# Binder Design Review: a Nanobody Against the Ribosomal Protein uL30

## The two chains and the site

The target is uL30, a protein of the large ribosomal subunit, here from an unclassified member of the Chloroflexota; the sequence may be only one domain of it. The binder is a nanobody, a single antibody domain that reaches its target mainly through three loops, CDR1, CDR2 and CDR3. Numbering runs sequentially along each chain and follows no antibody scheme.

Target sequence: MSEQNNAAATGDKQIKVTLLKSPIRSRGNHKDTIKSLGLHRINDSHVLPDNPAVRGMVNTVRQWVKVEEV

Starting nanobody sequence: QVQLVESVGGLVQPGDSLRLSCAASGPSSLIKSMAWFRQVPGKEREFVSHIFGKDITLYADSVEGRFTISRDSAKRTVYLQMNTLAPEDTAAYYCAASSLDSVLGYREEYIDSWGQGTLVTVSS

Computed backbone of the complex, before any changes:
């Protein structure tokens, strides 16, 4: 519950997305989507707004990421 | 190094539409994604919209459904179509550019360059 600060001012709901698996053997749109989420290395994580655009990206790469509601 | 020049804003009535544009000059590596933020005097600047990747768009909840971000094919001019404007939309609107081509540009700390701002006033 720590780390709340001003950076989360875009909306009420947020999710934390963490990269759990290496995308090295993935190709095409999966690698692009992981990059678009700002994830590059295993255990990279970001707190992102929970909206349809972000959910679409996360769903595309659900095999590589963990999603936690914040 | 990066220059962002916003179009002139305006004074409009509630329910009106207005389109803003912003032209970027400078190295392409510093203009990987583009965004709009706004600031009501006396308040913190807030995120409005962001375009990145293969034209993936993100919107603040307060403007979704009413505002549309787009950019030209060269990814150097970004637009904000603002429909159904309300007095709460009155603010200085800032064009922004980031060297990150990812969703992270919705946060100010990832913005590398800012325009000077353009005032949009929606009468009350």
């Amino acid at each position: 519950m720590s780390e709340q600060n001003n950076a989360a001012a875009t909306g009420d709901k947020q999710i934390k997305v963490t990269l759990l698996k290496s995308p090295i053997r993935s190709r095409g749109n999966h690698k692009d989507t992981i990059k678009s989420l700002g994830l590059h290395r295993i255990n990279d994580s970001h707190v992102l707004p929970d909206n349809p655009a972000v959910r679409g990206m996360v769903n595309t790469v659900r095999q590589w990421v963990k999603v936690e509601e914040v | 190094q990066v220059q962002l020049v916003e179009s002139v804003g305006g004074l409009v009535q509630p329910g009106d539409s207005l389109r803003l544009s912003c032209a970027a000059s400078g190295p392409s590596s510093l203009i990987k994604s583009m965004a709009w933020f706004r600031q009501v005097p006396g308040k913190e600047r807030e995120f409005v919209s962001h375009i990145f990747g293969k034209d993936i768009t993100l919107y603040a909840d307060s403007v979704e459904g009413r505002f549309t971000i787009s950019r030209d094919s060269a990814k150097r001019t970004v637009y904000l179509q603002m429909n159904t404007l309300a007095p709460e939309d009155t603010a200085a609107y800032y064009c922004a550019a980031s060297s990150l081509d990812s969703v992270l540009g919705y946060r100010e700390e990832y913005i590398d360059s800012w325009g000077q701002g353009t005032l949009v006033t929606v009468s009350s």

The site on the target combines a strand (H46, V47, L48, P49), helical residues (K35, S36, L37, P52, A53, V54, M57) and nearby loops (G11, D12, K13, G38, N51). Much of it is nonpolar, with exposed backbone along the strand and a positive charge at K13.

In the starting model, two nanobody loops covered this surface. From CDR2, F52 and I56 packed against target M57, and L58 against target P49. From CDR3, S102 sat on target S36, while V103 paired backbone to backbone with S36 and packed on target L37, L48 and M57. L104 lay against target H46. Y106 packed on target P49, and its side chain hydrogen-bonded to the backbone of target V47.

Every structure and every binding outcome described here is a computed estimate, and only experiments could confirm it.

## CDR2, facing the helix and P49

The first candidate carried the mutation T57→G in CDR2. T57 made only marginal contact with target A53. The candidate ranked better than the parent sequence and replaced it. G57 stayed just as marginal, but the modelled pose shifted and the nanobody's F52 now also packed on target S36. Glycine has no side chain and is more flexible than threonine, which may have let the loop settle differently.

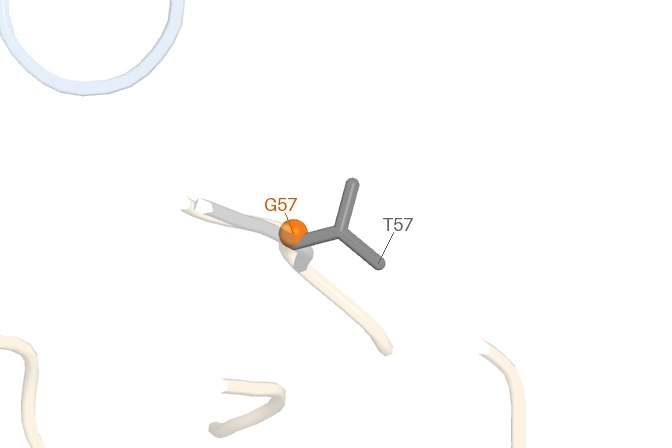
T57→G in close-up, with the old side chain gray and the new residue orange; no target residue (these would be blue) is close enough to be drawn. Throughout, dashed lines are the polar contacts of just the one model drawn; a bond that most other predictions lack is treated as absent in the text.

The next candidate changed I56→E, also in CDR2, where isoleucine packed on target M57. Computed binding went down sharply, and the parent sequence was kept. The model no longer placed the nanobody reliably, so E56 has no contacts to report. A likely reason is that glutamate brings a negative charge to a spot where a nonpolar side chain had met nonpolar methionine.

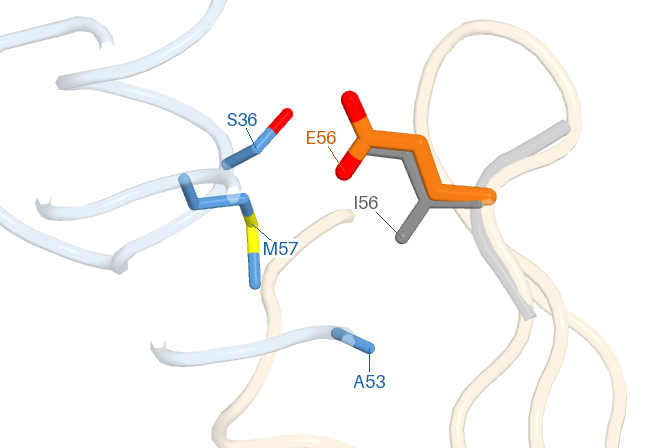
I56→E laid onto the earlier design's pose, with target residues S36, A53 and M57.

F52→L came next. In the parent sequence F52 packed on target S36 and M57. This mutation was computed to be favorable, and it was carried forward. L52 kept S36 but gave up M57, and the pose shifted. Elsewhere in the nanobody, L58 now packed on target V54, the backbone of Y59 hydrogen-bonded to target N51, and the side chain of D61 hydrogen-bonded to the backbone of target K13. A salt bridge from the nanobody's K54 to target D32 was lost. Leucine is smaller than phenylalanine, which may have allowed the rearrangement.

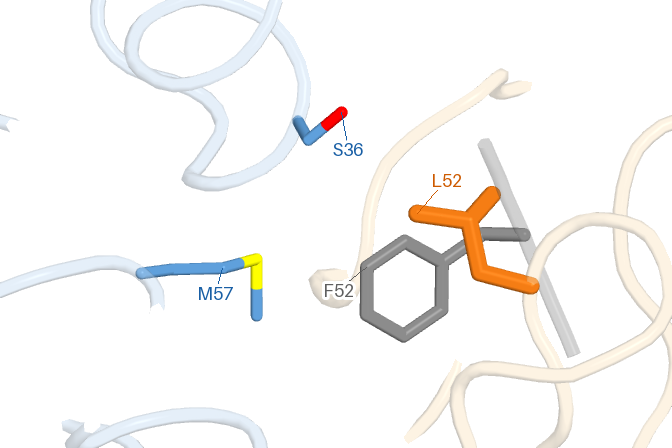
F52→L in close-up, with target residues S36 and M57.

At the next position along the loop, the candidate was L58→I. L58 packed on target P49 and V54. The change underperformed the parent sequence in silico by a wide margin and was dropped. Yet I58 touched the same two target residues. The contacts do not explain the drop; the two side chains are equally nonpolar and differ only in where they branch.

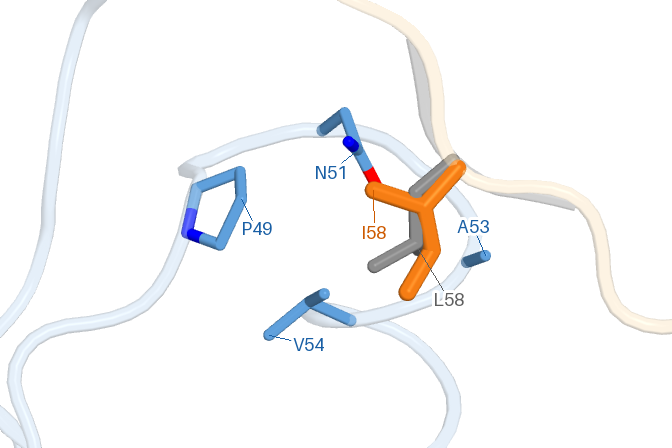
L58→I in close-up, with target residues P49, N51, A53 and V54.

## All three loops together

One candidate combined L30→D in CDR1, G57→R in CDR2 and E109→S in CDR3. Neither L30 nor E109 had a steady target contact, and G57 only grazed target N51 and A53. The combination ranked worse, and the parent sequence stayed. None of the new residues gained a firm contact. Around them, the nanobody's L52 lost target S36, V103 lost target L37, and L58 exchanged target V54 for N51, while the side chain of R107 picked up a hydrogen bond to the backbone of target V47. Nonpolar packing was lost overall, but the three mutations cannot be judged separately.

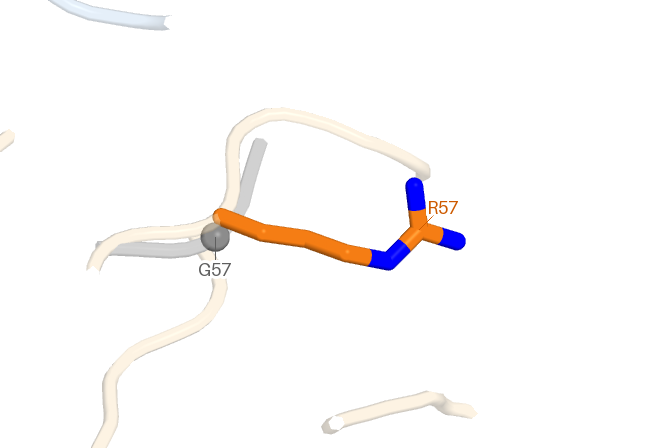
G57→R in close-up; no target residue is close enough to be drawn.

Another triple joined I56→F and L58→V in CDR2 with Y110→F in CDR3. I56 packed on target M57 and L58 on target P49 and V54; Y110 had no steady contact. Computed binding fell a long way, so the parent sequence remained in place. The model gave no dependable placement, and with it no contacts for the new side chains. All three replacements are nonpolar, so lost greasiness is not an obvious cause, and nothing shows which one did the damage.

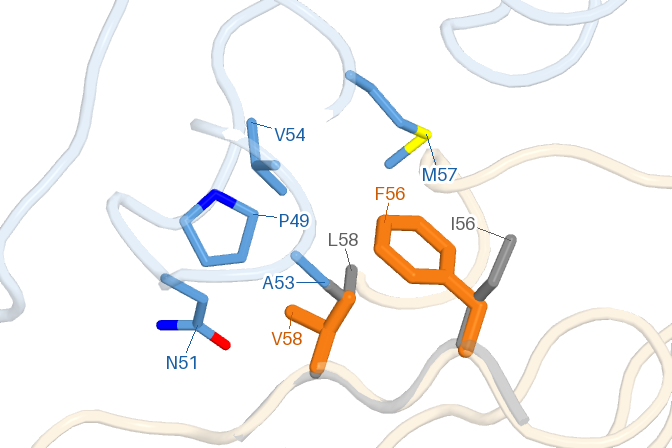
I56→F and L58→V laid onto the earlier design's pose, with target residues P49, N51, A53, V54 and M57.

The following candidate carried L52→T in CDR2 with D101→E and S102→Q in CDR3. L52 and S102 both packed on target S36, and D101 lightly touched target K35 and S36. The trio was computed to be strongly unfavorable, and the parent sequence was retained. Again the nanobody had no trustworthy position. Glutamate and glutamine are longer than the residues they replaced, and may have crowded the area around S36, but the blame cannot be divided among the three.

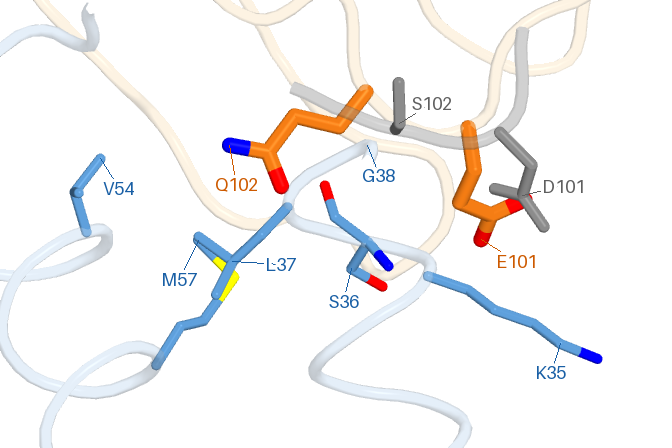
S102→Q and D101→E laid onto the earlier design's pose, with target residues K35, S36, L37, G38, V54 and M57.

## CDR3, from S36 to the loop's far side

S102→G tested the serine position by itself. S102 packed on target S36, beside the backbone pairing made by V103. The candidate ranked far below the parent sequence, which was not replaced. The predicted placement broke down. Glycine removes the small polar side chain that met S36 and makes the backbone looser, and either effect could plausibly have contributed.

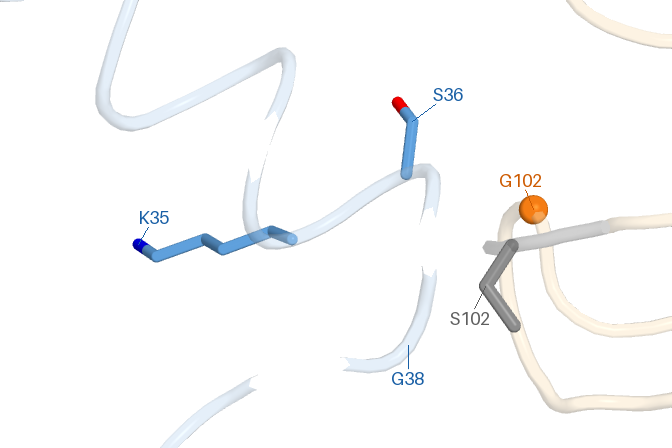
S102→G laid onto the earlier design's pose, with target residues K35, S36 and G38.

Further along CDR3, the next candidate was E109→N. E109 had no steady contact with the target. Even so, the mutation did far worse than the parent sequence in silico and was not kept. No reliable pose came back. The contacts offer no explanation; the plain chemical change is the loss of a negative charge.

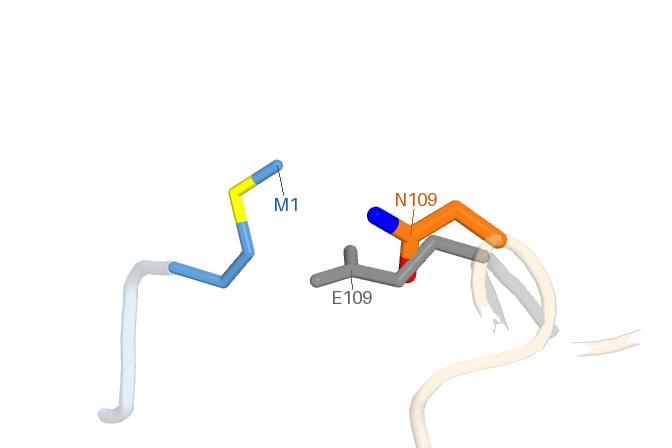
E109→N laid onto the earlier design's pose, with target residue M1.

I31→V followed, in CDR1, where isoleucine had no steady target contact. Computed binding was essentially unchanged, and the parent sequence stayed as it was. V31 also made no steady contact. Valine is only slightly smaller than isoleucine and just as nonpolar, so a neutral result is unsurprising.

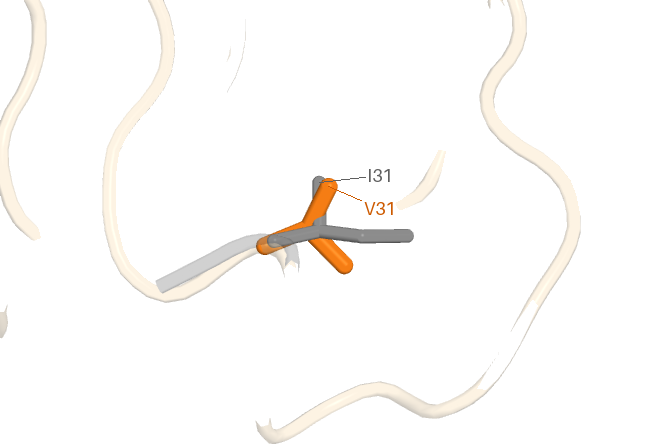
I31→V in close-up; no target residue is close enough to be drawn.

The next candidate paired I56→L in CDR2 with S102→D and L104→A in CDR3. I56 packed on target M57, S102 on target S36, and L104 on target G38 and H46. Together they ranked far worse, leaving the parent sequence in force. The model could not settle on a pose. Alanine is much smaller than leucine and would probably cover less of G38 and H46, though the share owed to each mutation is unknown.

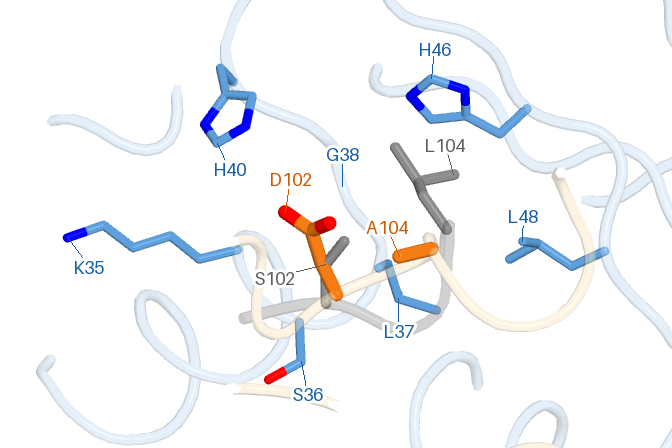
S102→D and L104→A laid onto the earlier design's pose, with target residues K35, S36, L37, G38, H40, H46 and L48.

## The end of CDR2, near N51, P52 and K13

A further triple set S29→F in CDR1 beside L58→I and Y59→W in CDR2. S29 had no steady contact, L58 packed on target P49 and V54, and Y59 hydrogen-bonded through its backbone to target N51. This candidate outperformed the parent sequence in silico and took its place. W59 kept the backbone hydrogen bond and added packing on target N51 and P52. I58 held P49 and exchanged V54 for N51; F29 still touched nothing steadily. The nanobody's D61 and E64 each formed a salt bridge with target K13. Tryptophan's larger aromatic surface may account for the added packing, but the triple alone cannot say which mutation mattered.

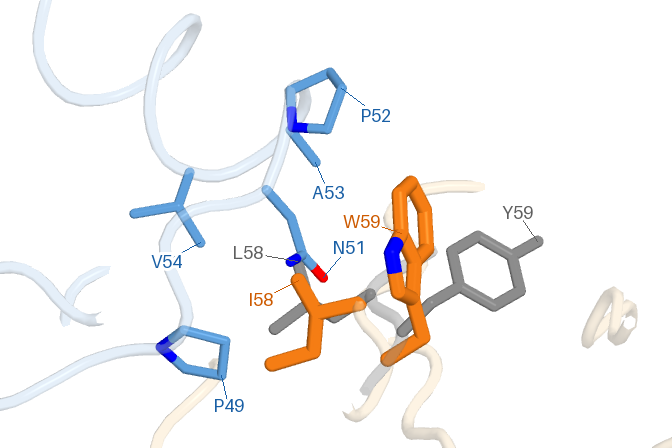
L58→I and Y59→W in close-up, with target residues P49, N51, P52, A53 and V54.

The next candidate reversed one part of that set, W59→Y, leaving F29 and I58 in place. W59 packed on target N51 and P52 as well as holding its backbone hydrogen bond to N51. Computed binding dropped steeply, and the parent sequence was kept. Y59 retained the backbone hydrogen bond but lost the packing. The salt bridges from the nanobody's D61 and E64 to target K13 also vanished, while V103 gained target M57. With its neighbors held constant, the result points to tryptophan's extra aromatic bulk as important in this setting.

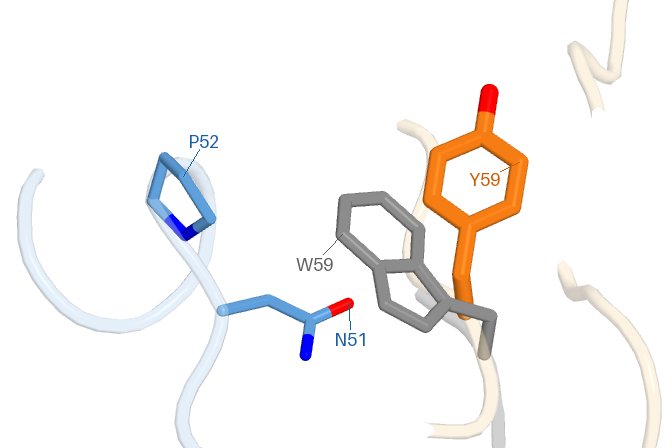
W59→Y in close-up, with target residues N51 and P52.

## Y106 at the strand, and the outlying loop positions

Y106→K moved attention back to CDR3. Y106 packed on target L48 and P49, and its side chain hydrogen-bonded to the backbone of target V47. The mutation was computed to be heavily unfavorable, and the parent sequence held. The pose could not be modelled with any certainty. Lysine has no aromatic ring and puts a positive charge where the tyrosine had lain against nonpolar L48 and P49, a probable mismatch.

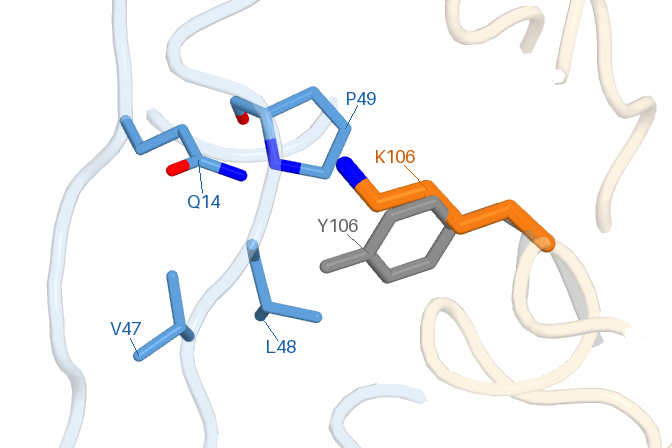
Y106→K laid onto the earlier design's pose, with target residues Q14, V47, L48 and P49.

The next candidate combined S28→A in CDR1, D55→N in CDR2 and L100→I in CDR3. None of the three original residues had a steady target contact. The set ranked worse than the parent sequence and went no further. The replacements made no steady contact either. The nanobody's D61 lost its salt bridge with target K13, while the side chain of R107 gained a hydrogen bond to the backbone of target V47. Losing the charge pair may have hurt, but the responsible mutation cannot be named.

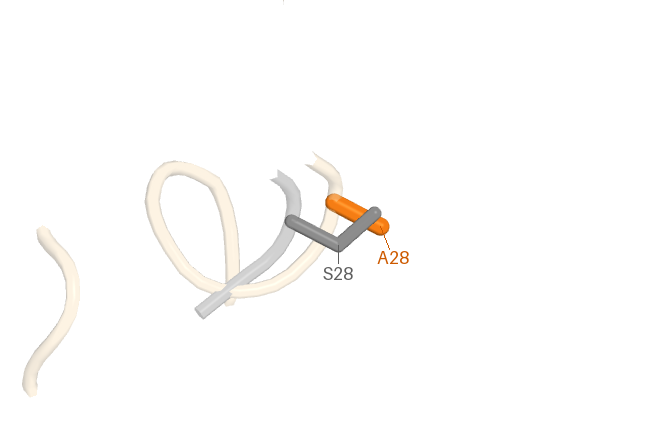
S28→A in close-up; no target residue is close enough to be drawn.

Y106→I returned to the tyrosine that packed on target L48 and P49 and hydrogen-bonded to the backbone of V47. It underperformed the parent sequence in silico, and was set aside. I106 still packed on L48 and P49, but the hydrogen bond was gone. The nanobody's I58 also exchanged target N51 for V54. Isoleucine can supply nonpolar contact but has no polar group to bond with the strand, which fits the decline.

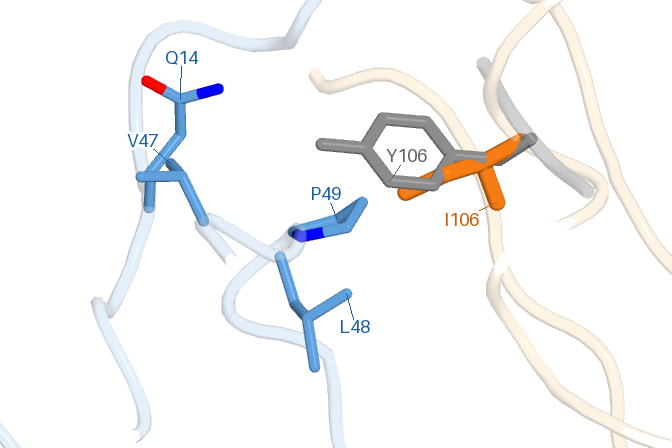
Y106→I in close-up, with target residues Q14, V47, L48 and P49.

Y106→F altered the same tyrosine, with the same contacts to target V47, L48 and P49. Computed binding went down by a large margin, and the parent sequence was unchanged. No pose could be relied on. Phenylalanine keeps the ring and lacks only the hydroxyl, so the lost hydrogen bond to V47 is the likeliest cause. Why it fell further than isoleucine is not clear.

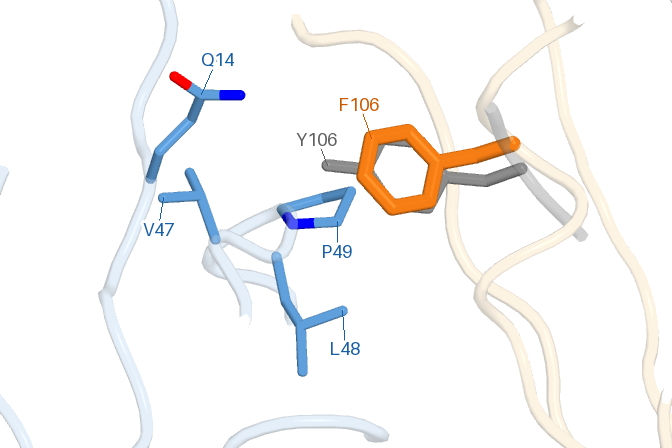
Y106→F laid onto the earlier design's pose, with target residues Q14, V47, L48 and P49.

## The best design

The best design overall was the candidate that brought in F29, I58 and W59, on top of the earlier G57 and L52. It was predicted to bind far better than the starting nanobody, with a confidently modelled interface.

Best nanobody sequence: QVQLVESVGGLVQPGDSLRLSCAASGPSFLIKSMAWFRQVPGKEREFVSHILGKDIGIWADSVEGRFTISRDSAKRTVYLQMNTLAPEDTAAYYCAASSLDSVLGYREEYIDSWGQGTLVTVSS

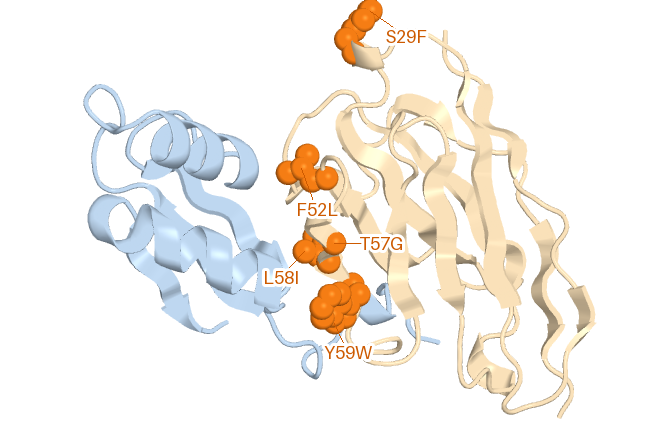
The whole final complex, with the target pale blue, the binder pale orange, and the side chains that differ from the start shown as orange spheres.

## What this target wants from a binder

The predictions favor a nanobody that meets the strand and the neighboring helix with nonpolar side chains, and adds a few well-placed polar contacts.

In CDR3, Y106 is the clearest requirement. Lysine, isoleucine and phenylalanine each lost ground there, so the position appears to need both a ring against target L48 and P49 and a hydroxyl for the backbone of V47. S102, against target S36, is best left as serine: glycine alone was far worse, and glutamine and aspartate failed in combinations. L104 covers target G38 and H46, and alanine there was tried only in a failed group. V103, which pairs with the backbone of S36, was never varied. E109 deserves caution despite having no steady contact, since asparagine alone was far worse.

In CDR2, position 59 favors tryptophan for its packing on target N51 and P52, at least alongside F29 and I58. Position 58 depends on its surroundings: isoleucine did poorly beside Y59 but belonged to the best design beside W59. Position 52 favored leucine over phenylalanine, and position 57 favored glycine over threonine. I56 should not become glutamate; phenylalanine and leucine there were seen only in failed combinations. The acidic D61 and E64 suit target K13, though neither was tested by mutation, and D61 also sits near the like-charged target D12.

What to avoid, then, is charge at positions 56 and 106, loss of the serine at 102, and the assumption that a residue without contacts is free to change. I31 tolerated valine, but E109 did not tolerate asparagine.